The target was the ribosome assembly RNA-binding protein YhbY from an Acidobacteriota bacterium.

Target sequence: MAVLTTKQRQFLKGLAHPLAPIVRVGKGGATASVIAETKKSLAAHELIKVRIDADDSSVRREIAEKLASEADAHLAATIGKIAILYREREEKPAIKLPSS

Starting nanobody, numbered sequentially rather than by an antibody scheme: QVQLVESGGGLVQAGGSLRLSCAASGRLSNIKFMGWFRQAPGKEREFVAVVRIREGTTDYAHSVKGRFTISRDNAKNTVYLQMNSLKPEDTAVYYCAVLQTEEDGYTYFYWGQGTQVTVSS

Co-folded model of the target and the binder:
């Protein structure tokens, strides 16, 4: 999976602004059920916000990275307790990333 | 397939006002939001304002809050952006956007072609 450029991450961050979080990660972390929910949400929406309730920012980043990796998705940004995840659909992609 | 047609852009002096409109047509289904983004030269596209259709709520970028107002008319497929107290930093191409979930269960982003807003000092 190709690494997102800085331009692409900023584009996705802007695009995600009006979205509400639709996945929540509680104190149990990136459990199997949270990962399954994340995969389903990415398949439907390509770009999602995930709320991660952990108080420590490095713990939130670690959880976000694990969730992205397990869901085969990019971690576009973390902002406070929100992780922005992106995975292009193979069929009927909805988002065209800027080049470089 | 959705078509978005923007209008109302132009040149205006700082402190002035403009009203943008965006009409959506085509295969409209389960629209989640309609809104506006903008892109200044050399910058990435940024969020400006949104109306969330089911909830009826609105939201604004901090830089425009209190100056810009998004609204939707009774036709429900047209949104407006009233831009008051314009500043040179508001100069950008303004894009209408629609997010909808279609019958296949997938979510799609649709964009207009953009309308130029230029605010002179």
């Amino acid at each position: 999976m190709a690494v997102l450029t800085t331009k692409q991450r900023q584009f996705l961050k802007g695009l995600a602004h009006p979205l509400a979080p639709i996945v929540r990660v509680g104190k149990g972390g990136a459990t199997a059920s949270v990962i399954a929910e994340t995969k389903k949400s990415l398949a439907a929406h390509e770009l999602i916000k995930v709320r991660i309730d952990a108080d420590d920012s490095s713990v939130r980043r670690e959880i976000a990275e694990k969730l992205a990796s397990e869901a085969d998705a990019h971690l576009a940004a973390t902002i406070g307790k929100i992780a922005i995840l992106y995975r292009e659909r193979e069929e009927k992609p909805a988002i065209k990333l800027p080049s470089s | 397939q959705v078509q978005l047609v923007e209008s109302g852009g132009g040149l205006v002096q700082a402190g002035g006002s403009l009203r943008l409109s965006c009409a959506a047509s085509g295969r409209l289904s389960n629209i989640k939001f309609m809104g506006w983004f903008r892109q200044a030269p050399g910058k990435e596209r940024e969020f400006v304002a949104v109306v969330r259709i089911r909830e009826g709520t609105t939201d604004y970028a901090h830089s425009v809050k209190g100056r810009f107002t998004i609204s939707r008319d009774n036709a429900k497929n047209t949104v407006y952006l009233q831009m008051n107290s314009l500043k040179p930093e508001d100069t950008a191409v303004y894009y209408c956007a629609v997010l909808q979930t279609e019958e296949d269960g997938y979510t799609y982003f649709y964009w207009g072609q953009g309308t130029q807003v230029t605010v002179s000092s």

Every structure and every effect on binding described here was computed, and none was measured.

The first variant changed binder Phe33 to Ile in CDR1 and Tyr108 to Phe in CDR3, and its interface was predicted to be less stable than that of the starting design, which remained the reference. Ile33 still lay against target Pro18, while Phe108 kept the contact with target Lys92 and added Ala94. A branched side chain may have covered the proline less well than a flat ring, but the effects of the two changes could not be separated.

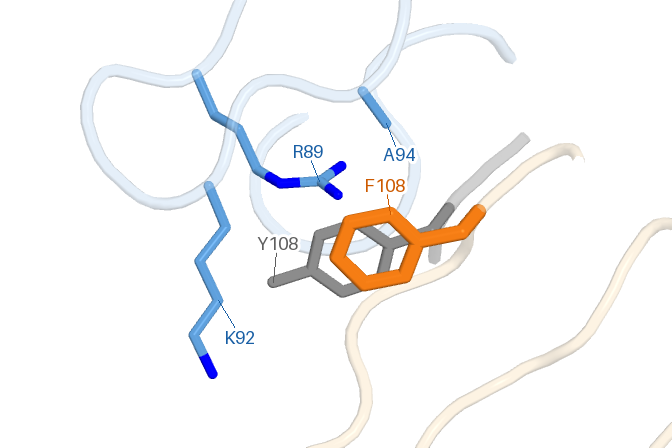
Tyr108 to Phe, with the old side chain in gray, the new one in orange, and target Arg89, Lys92 and Ala94 in blue. In every panel, a dashed line is a polar contact in that particular model; a bond that most other predictions lack is treated as absent in the text.

Changing binder Phe109 to Met, in CDR3, reduced predicted binding. The ring had spanned target Leu15 and Ile95, whereas methionine reached only Leu15. A new contact between binder Phe33 and target Leu19 did not compensate, which suggested that bridging the two hydrophobic residues mattered.

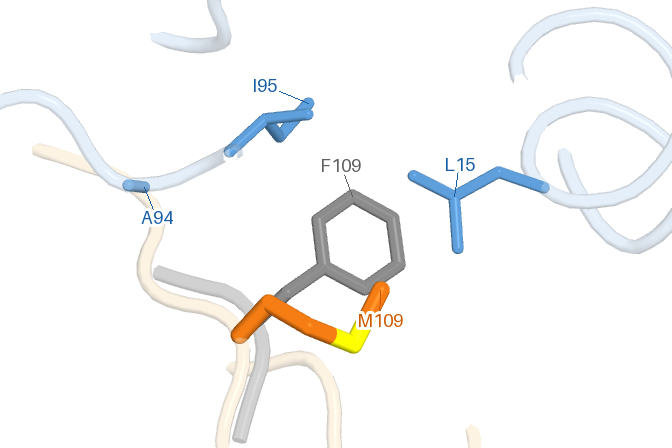
Phe109 to Met, beside target Leu15, Ala94 and Ile95.

The Phe33 to Pro variant of the binder lost a great deal of predicted affinity. Phenylalanine had rested on target Pro18, but with proline the nanobody could not be placed reliably. Removing the aromatic face and constraining the CDR1 backbone could both have contributed.

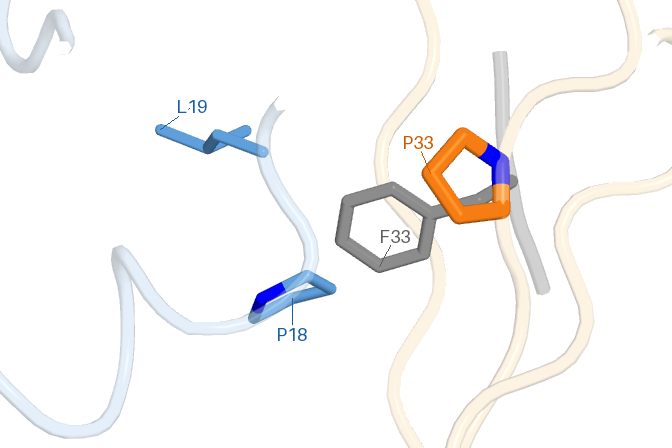
Phe33 to Pro, with target Pro18 and Leu19.

After the change of binder Arg52 to Tyr, in CDR2, the modelled interface was more stable. Arginine had made a hydrogen bond to the backbone of target Pro18, and tyrosine kept such a bond while also packing against that residue. Aromatic rings pair well with proline rings, which probably explained the gain. This variant became the reference.

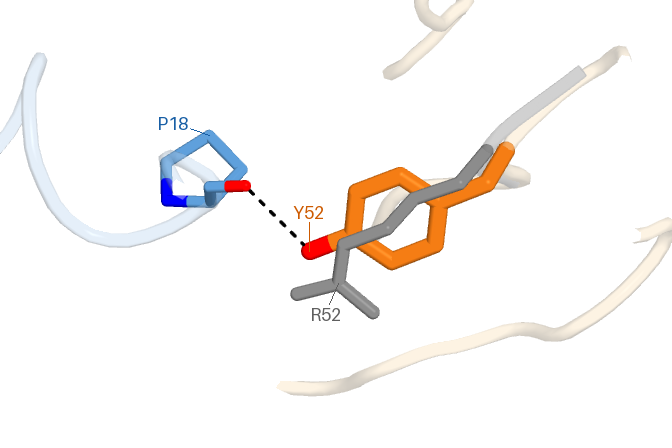
Arg52 to Tyr, next to target Pro18.

Changing binder Thr107 to Asp, in CDR3, weakened computed binding. Both residues formed a backbone-to-backbone hydrogen bond with target Ala44, bonded to and packed against target His45, and bonded through their backbone to target Arg89. The contacts therefore did not explain the loss, although partly burying a charge may have carried a cost.

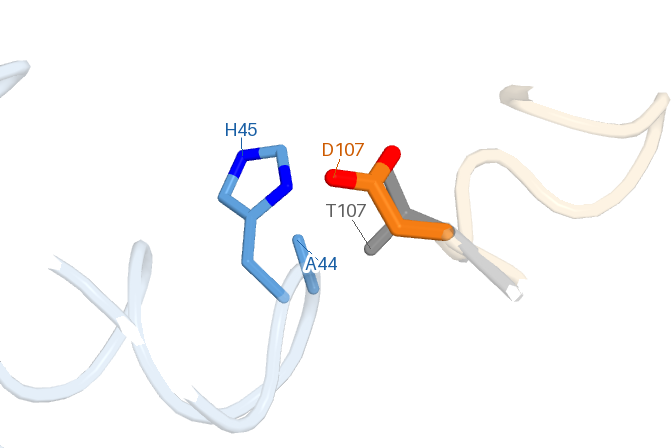
Thr107 to Asp, with target Ala44 and His45.

The Leu99 to Ile variant, also in the binder's CDR3, lost predicted affinity. Either side chain only grazed target Leu19, so the interface offered no clear reason. Isoleucine branches closer to the backbone and may have suited the base of the loop less well.

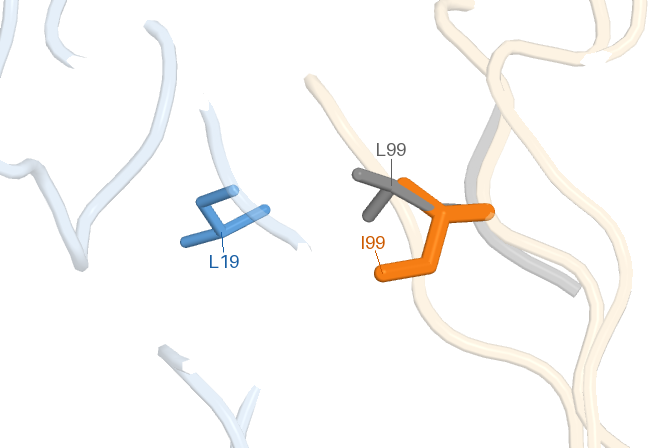
Leu99 to Ile, near target Leu19.

With binder Phe109 changed to Asn, the interface was predicted to be far less stable. No dependable arrangement of the complex emerged, so the new contacts could not be read. A short, polar amide was presumably a poor substitute for the ring that had covered target Leu15 and Ile95.

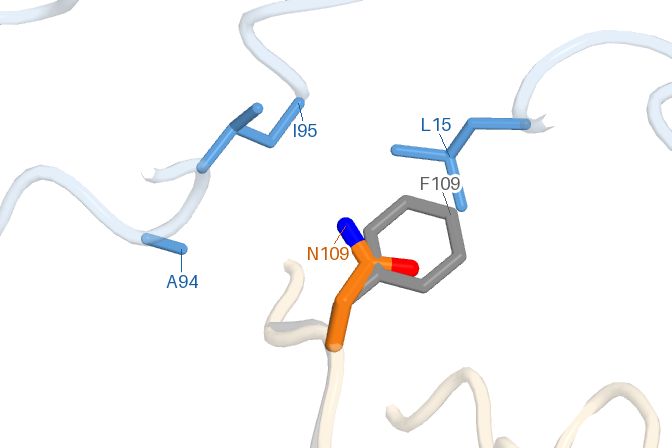
Phe109 to Asn, with target Leu15, Ala94 and Ile95.

Changing binder Phe109 to Tyr boosted predicted binding. Tyrosine preserved the aromatic bridge between target Leu15 and Ile95, and elsewhere the binder's framework Glu44 gained a salt bridge to target Lys7. The added hydroxyl showed no hydrogen bond to the target, so the benefit may have come from a small shift in how the nanobody sat. Tyr109 joined Tyr52 in the reference.

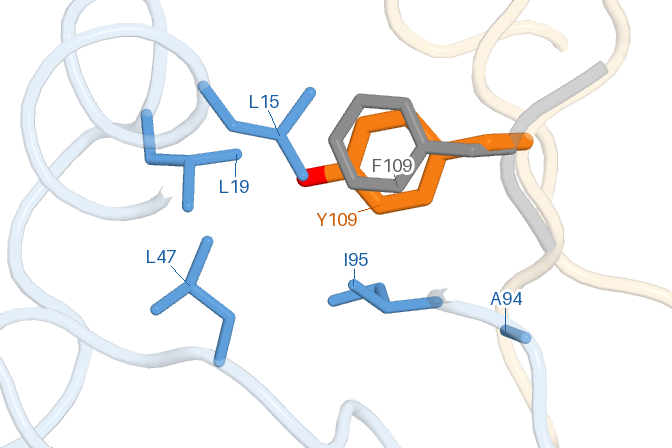
Tyrosine in place of Phe109, among target Leu15, Leu19, Leu47, Ala94 and Ile95.

The interface after the change of binder Tyr108 to Gln was computed to be more stable. Tyrosine had leaned on target Lys92, whereas glutamine hydrogen-bonded to the backbone of target Lys92 and Pro93 and touched Ala94. Binder Tyr109 now reached that alanine too. A flexible amide seemed to suit the exposed backbone of this target loop, and Gln108 was carried forward.

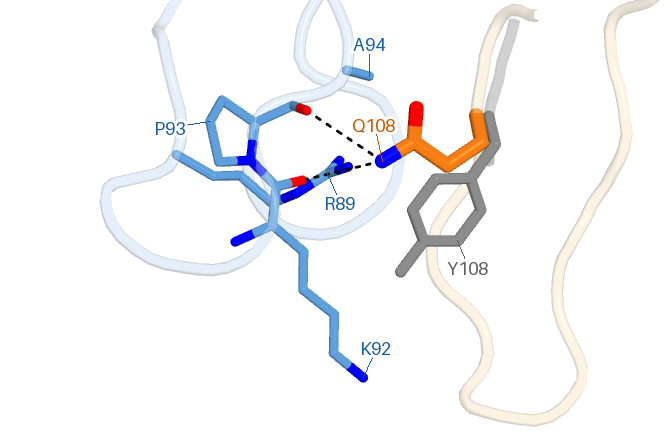
Tyr108 to Gln, alongside target Arg89, Lys92, Pro93 and Ala94.

The variant combining Tyr106 to Leu and Tyr109 to Trp, both in the binder's CDR3, gained predicted affinity. Leu106 kept the tyrosine's contacts with target Arg89 and Lys92 and added Ala44. Trp109 still spanned target Leu15 and Ile95 but no longer met Ala94, and a hydrogen bond from binder Asp59 to target His17 disappeared. The wider contacts of the leucine or the larger ring of the tryptophan may have outweighed these losses, but neither could be credited alone. Both entered the reference.

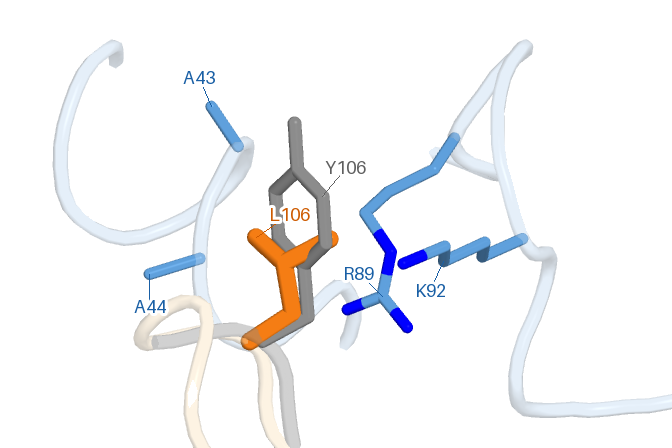
Tyr106 to Leu, with target Ala43, Ala44, Arg89 and Lys92.

After binder Gly105 was changed to Ser and Thr107 to Pro, predicted binding fell sharply. Glycine had brushed target Ala44, and serine found no lasting partner. Pro107 lay against target Ala44 and His45 and kept the backbone bond to Arg89, but lost the hydrogen bonds to the first two, as expected of a residue with neither a backbone NH nor a hydroxyl. Binder Asp104 also lost its salt bridge to target Lys92, and binder Leu106 parted from target Ala44 and Lys92. This stretch of CDR3 appeared to have loosened, and either change could have contributed.

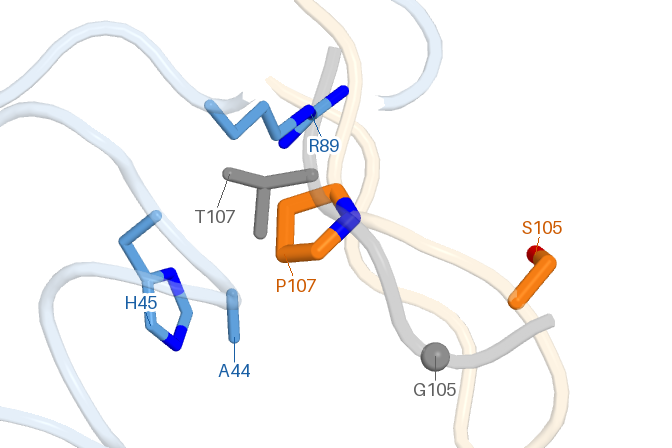
Thr107 to Pro and Gly105 to Ser, with target Ala44, His45 and Arg89.

The binder's Phe33 to Tyr variant had lower predicted affinity than the reference. The ring stayed on target Pro18. Farther away, binder Trp109 picked up target Ala94, while binder Thr107 lost one hydrogen bond to the backbone of target Ala44. The hydroxyl may have nudged the nanobody out of position, though the local contact gave no explanation.

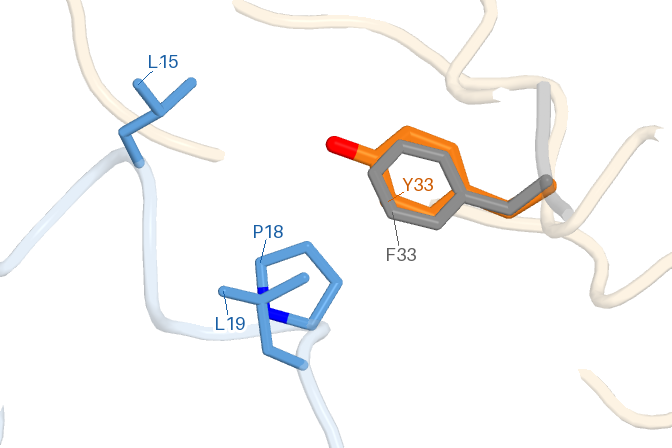
Phe33 to Tyr, beside target Leu15, Pro18 and Leu19.

With binder Glu55 changed to Asp in CDR2 and Trp109 to Phe in CDR3, the modelled interface was less stable. Neither acidic residue engaged the target consistently. Phe109 still reached target Leu15 and Ile95, but binder Thr107 again lost a bond to the backbone of target Ala44. The smaller ring was a plausible cause, although an indirect effect of Asp55 could not be excluded.

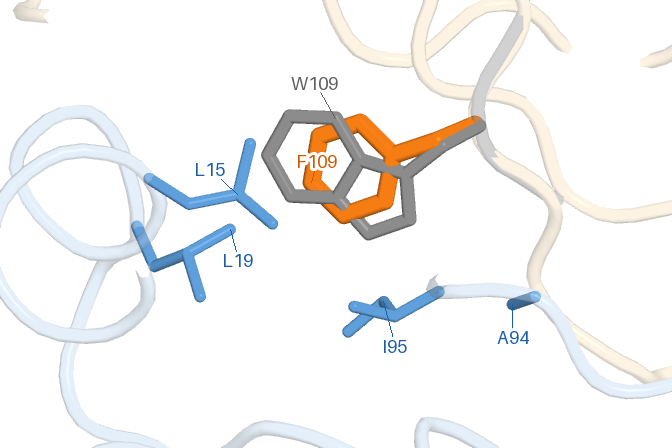
Trp109 to Phe, with target Leu15, Leu19, Ala94 and Ile95.

Changing binder Val50 to Trp, in CDR2, greatly reduced predicted binding. Tryptophan touched target Pro18 as valine had, and binder Phe33 gained target Leu19, but binder Thr107 lost its hydrogen bond to target His45. The proline was already surrounded by the binder's Phe33, Phe47 and Tyr52, so another large ring probably crowded the site and disturbed the fit as far away as CDR3.

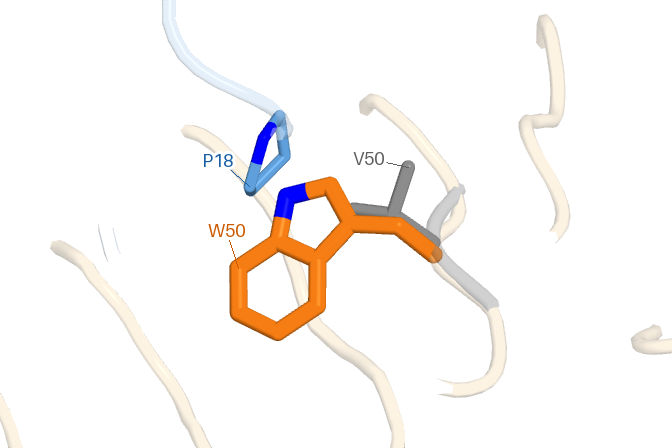
Val50 to Trp, next to target Pro18.

The Gln108 to Phe variant of the binder kept about the same predicted affinity and was not adopted. In the current reference, glutamine simply lay against target Ala94, without its earlier hydrogen bonds. Phenylalanine held that contact and added target Lys92, while binder Thr107 lost one bond to the backbone of target Ala44. The gain and the loss may have cancelled out.

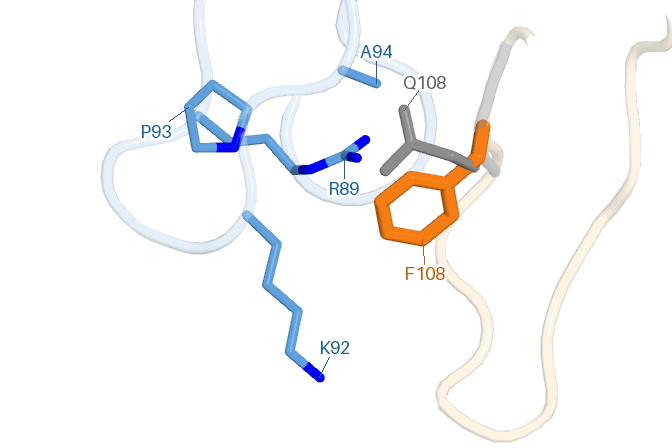
Gln108 to Phe, alongside target Arg89, Lys92, Pro93 and Ala94.

After the change of binder Phe33 to Arg, the interface was predicted to be much less stable. The nanobody had no trustworthy placement on the target. A long, charged side chain was probably ill suited to the nonpolar face of target Pro18, where the phenylalanine had rested.

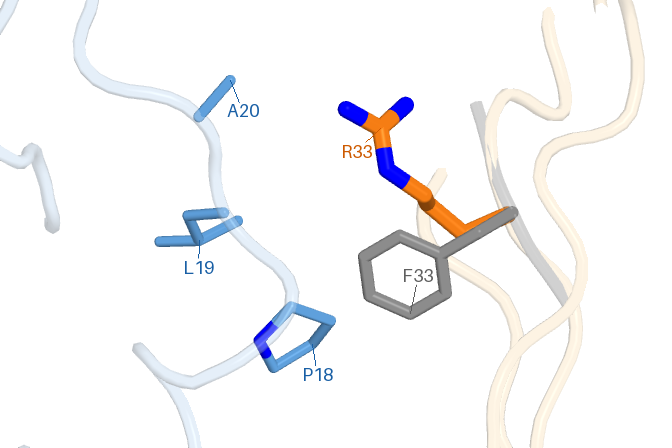
Phe33 to Arg, laid onto the earlier design's pose, with target Pro18, Leu19 and Ala20.

The best design overall carried Arg52 to Tyr, Tyr106 to Leu, Tyr108 to Gln and Phe109 to Trp, the last by way of tyrosine. It was predicted to bind far better than the starting nanobody, and its interface was modelled with confidence.

Final sequence: QVQLVESGGGLVQAGGSLRLSCAASGRLSNIKFMGWFRQAPGKEREFVAVVYIREGTTDYAHSVKGRFTISRDNAKNTVYLQMNSLKPEDTAVYYCAVLQTEEDGLTQWYWGQGTQVTVSS

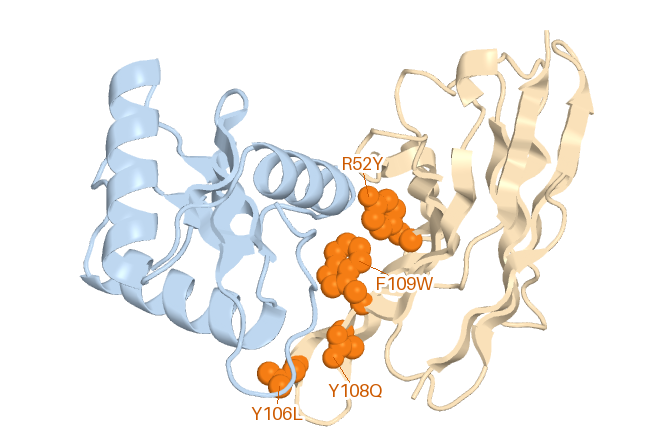
The whole final complex, with the target in pale blue, the binder in pale orange and the side chains that differ from the start as orange spheres.

Taken together, the predictions favored a binder that enclosed target Pro18 in a snug, largely aromatic cluster. This meant Phe33, a compact Val50 and a Tyr52 able both to pack and to bond to the target backbone, supported by framework Phe37 and Phe47. Every variant that replaced Phe33 fared worse, even with tyrosine. Proline or arginine there, and tryptophan at binder position 50, were especially costly.

Across target Leu15 and Ile95, the predictions favored an aromatic residue at binder position 109, with framework Phe37 and Trp111 also covering the leucine. Tyrosine outperformed phenylalanine, and tryptophan served in the best design, though it was never tested as a lone change. Methionine and especially asparagine were residues to avoid there.

Along target Ala44, His45 and Arg89, the favored anchor was binder Thr107 with its hydrogen bonds intact. Aspartate was disfavored there, and proline paired with Ser105 strongly so. Nearby, the best binder kept Leu99, packed with Leu106 and set an acidic Asp104 against target Lys92. Binder position 108 was more permissive, since glutamine improved on tyrosine and phenylalanine later did about as well as glutamine.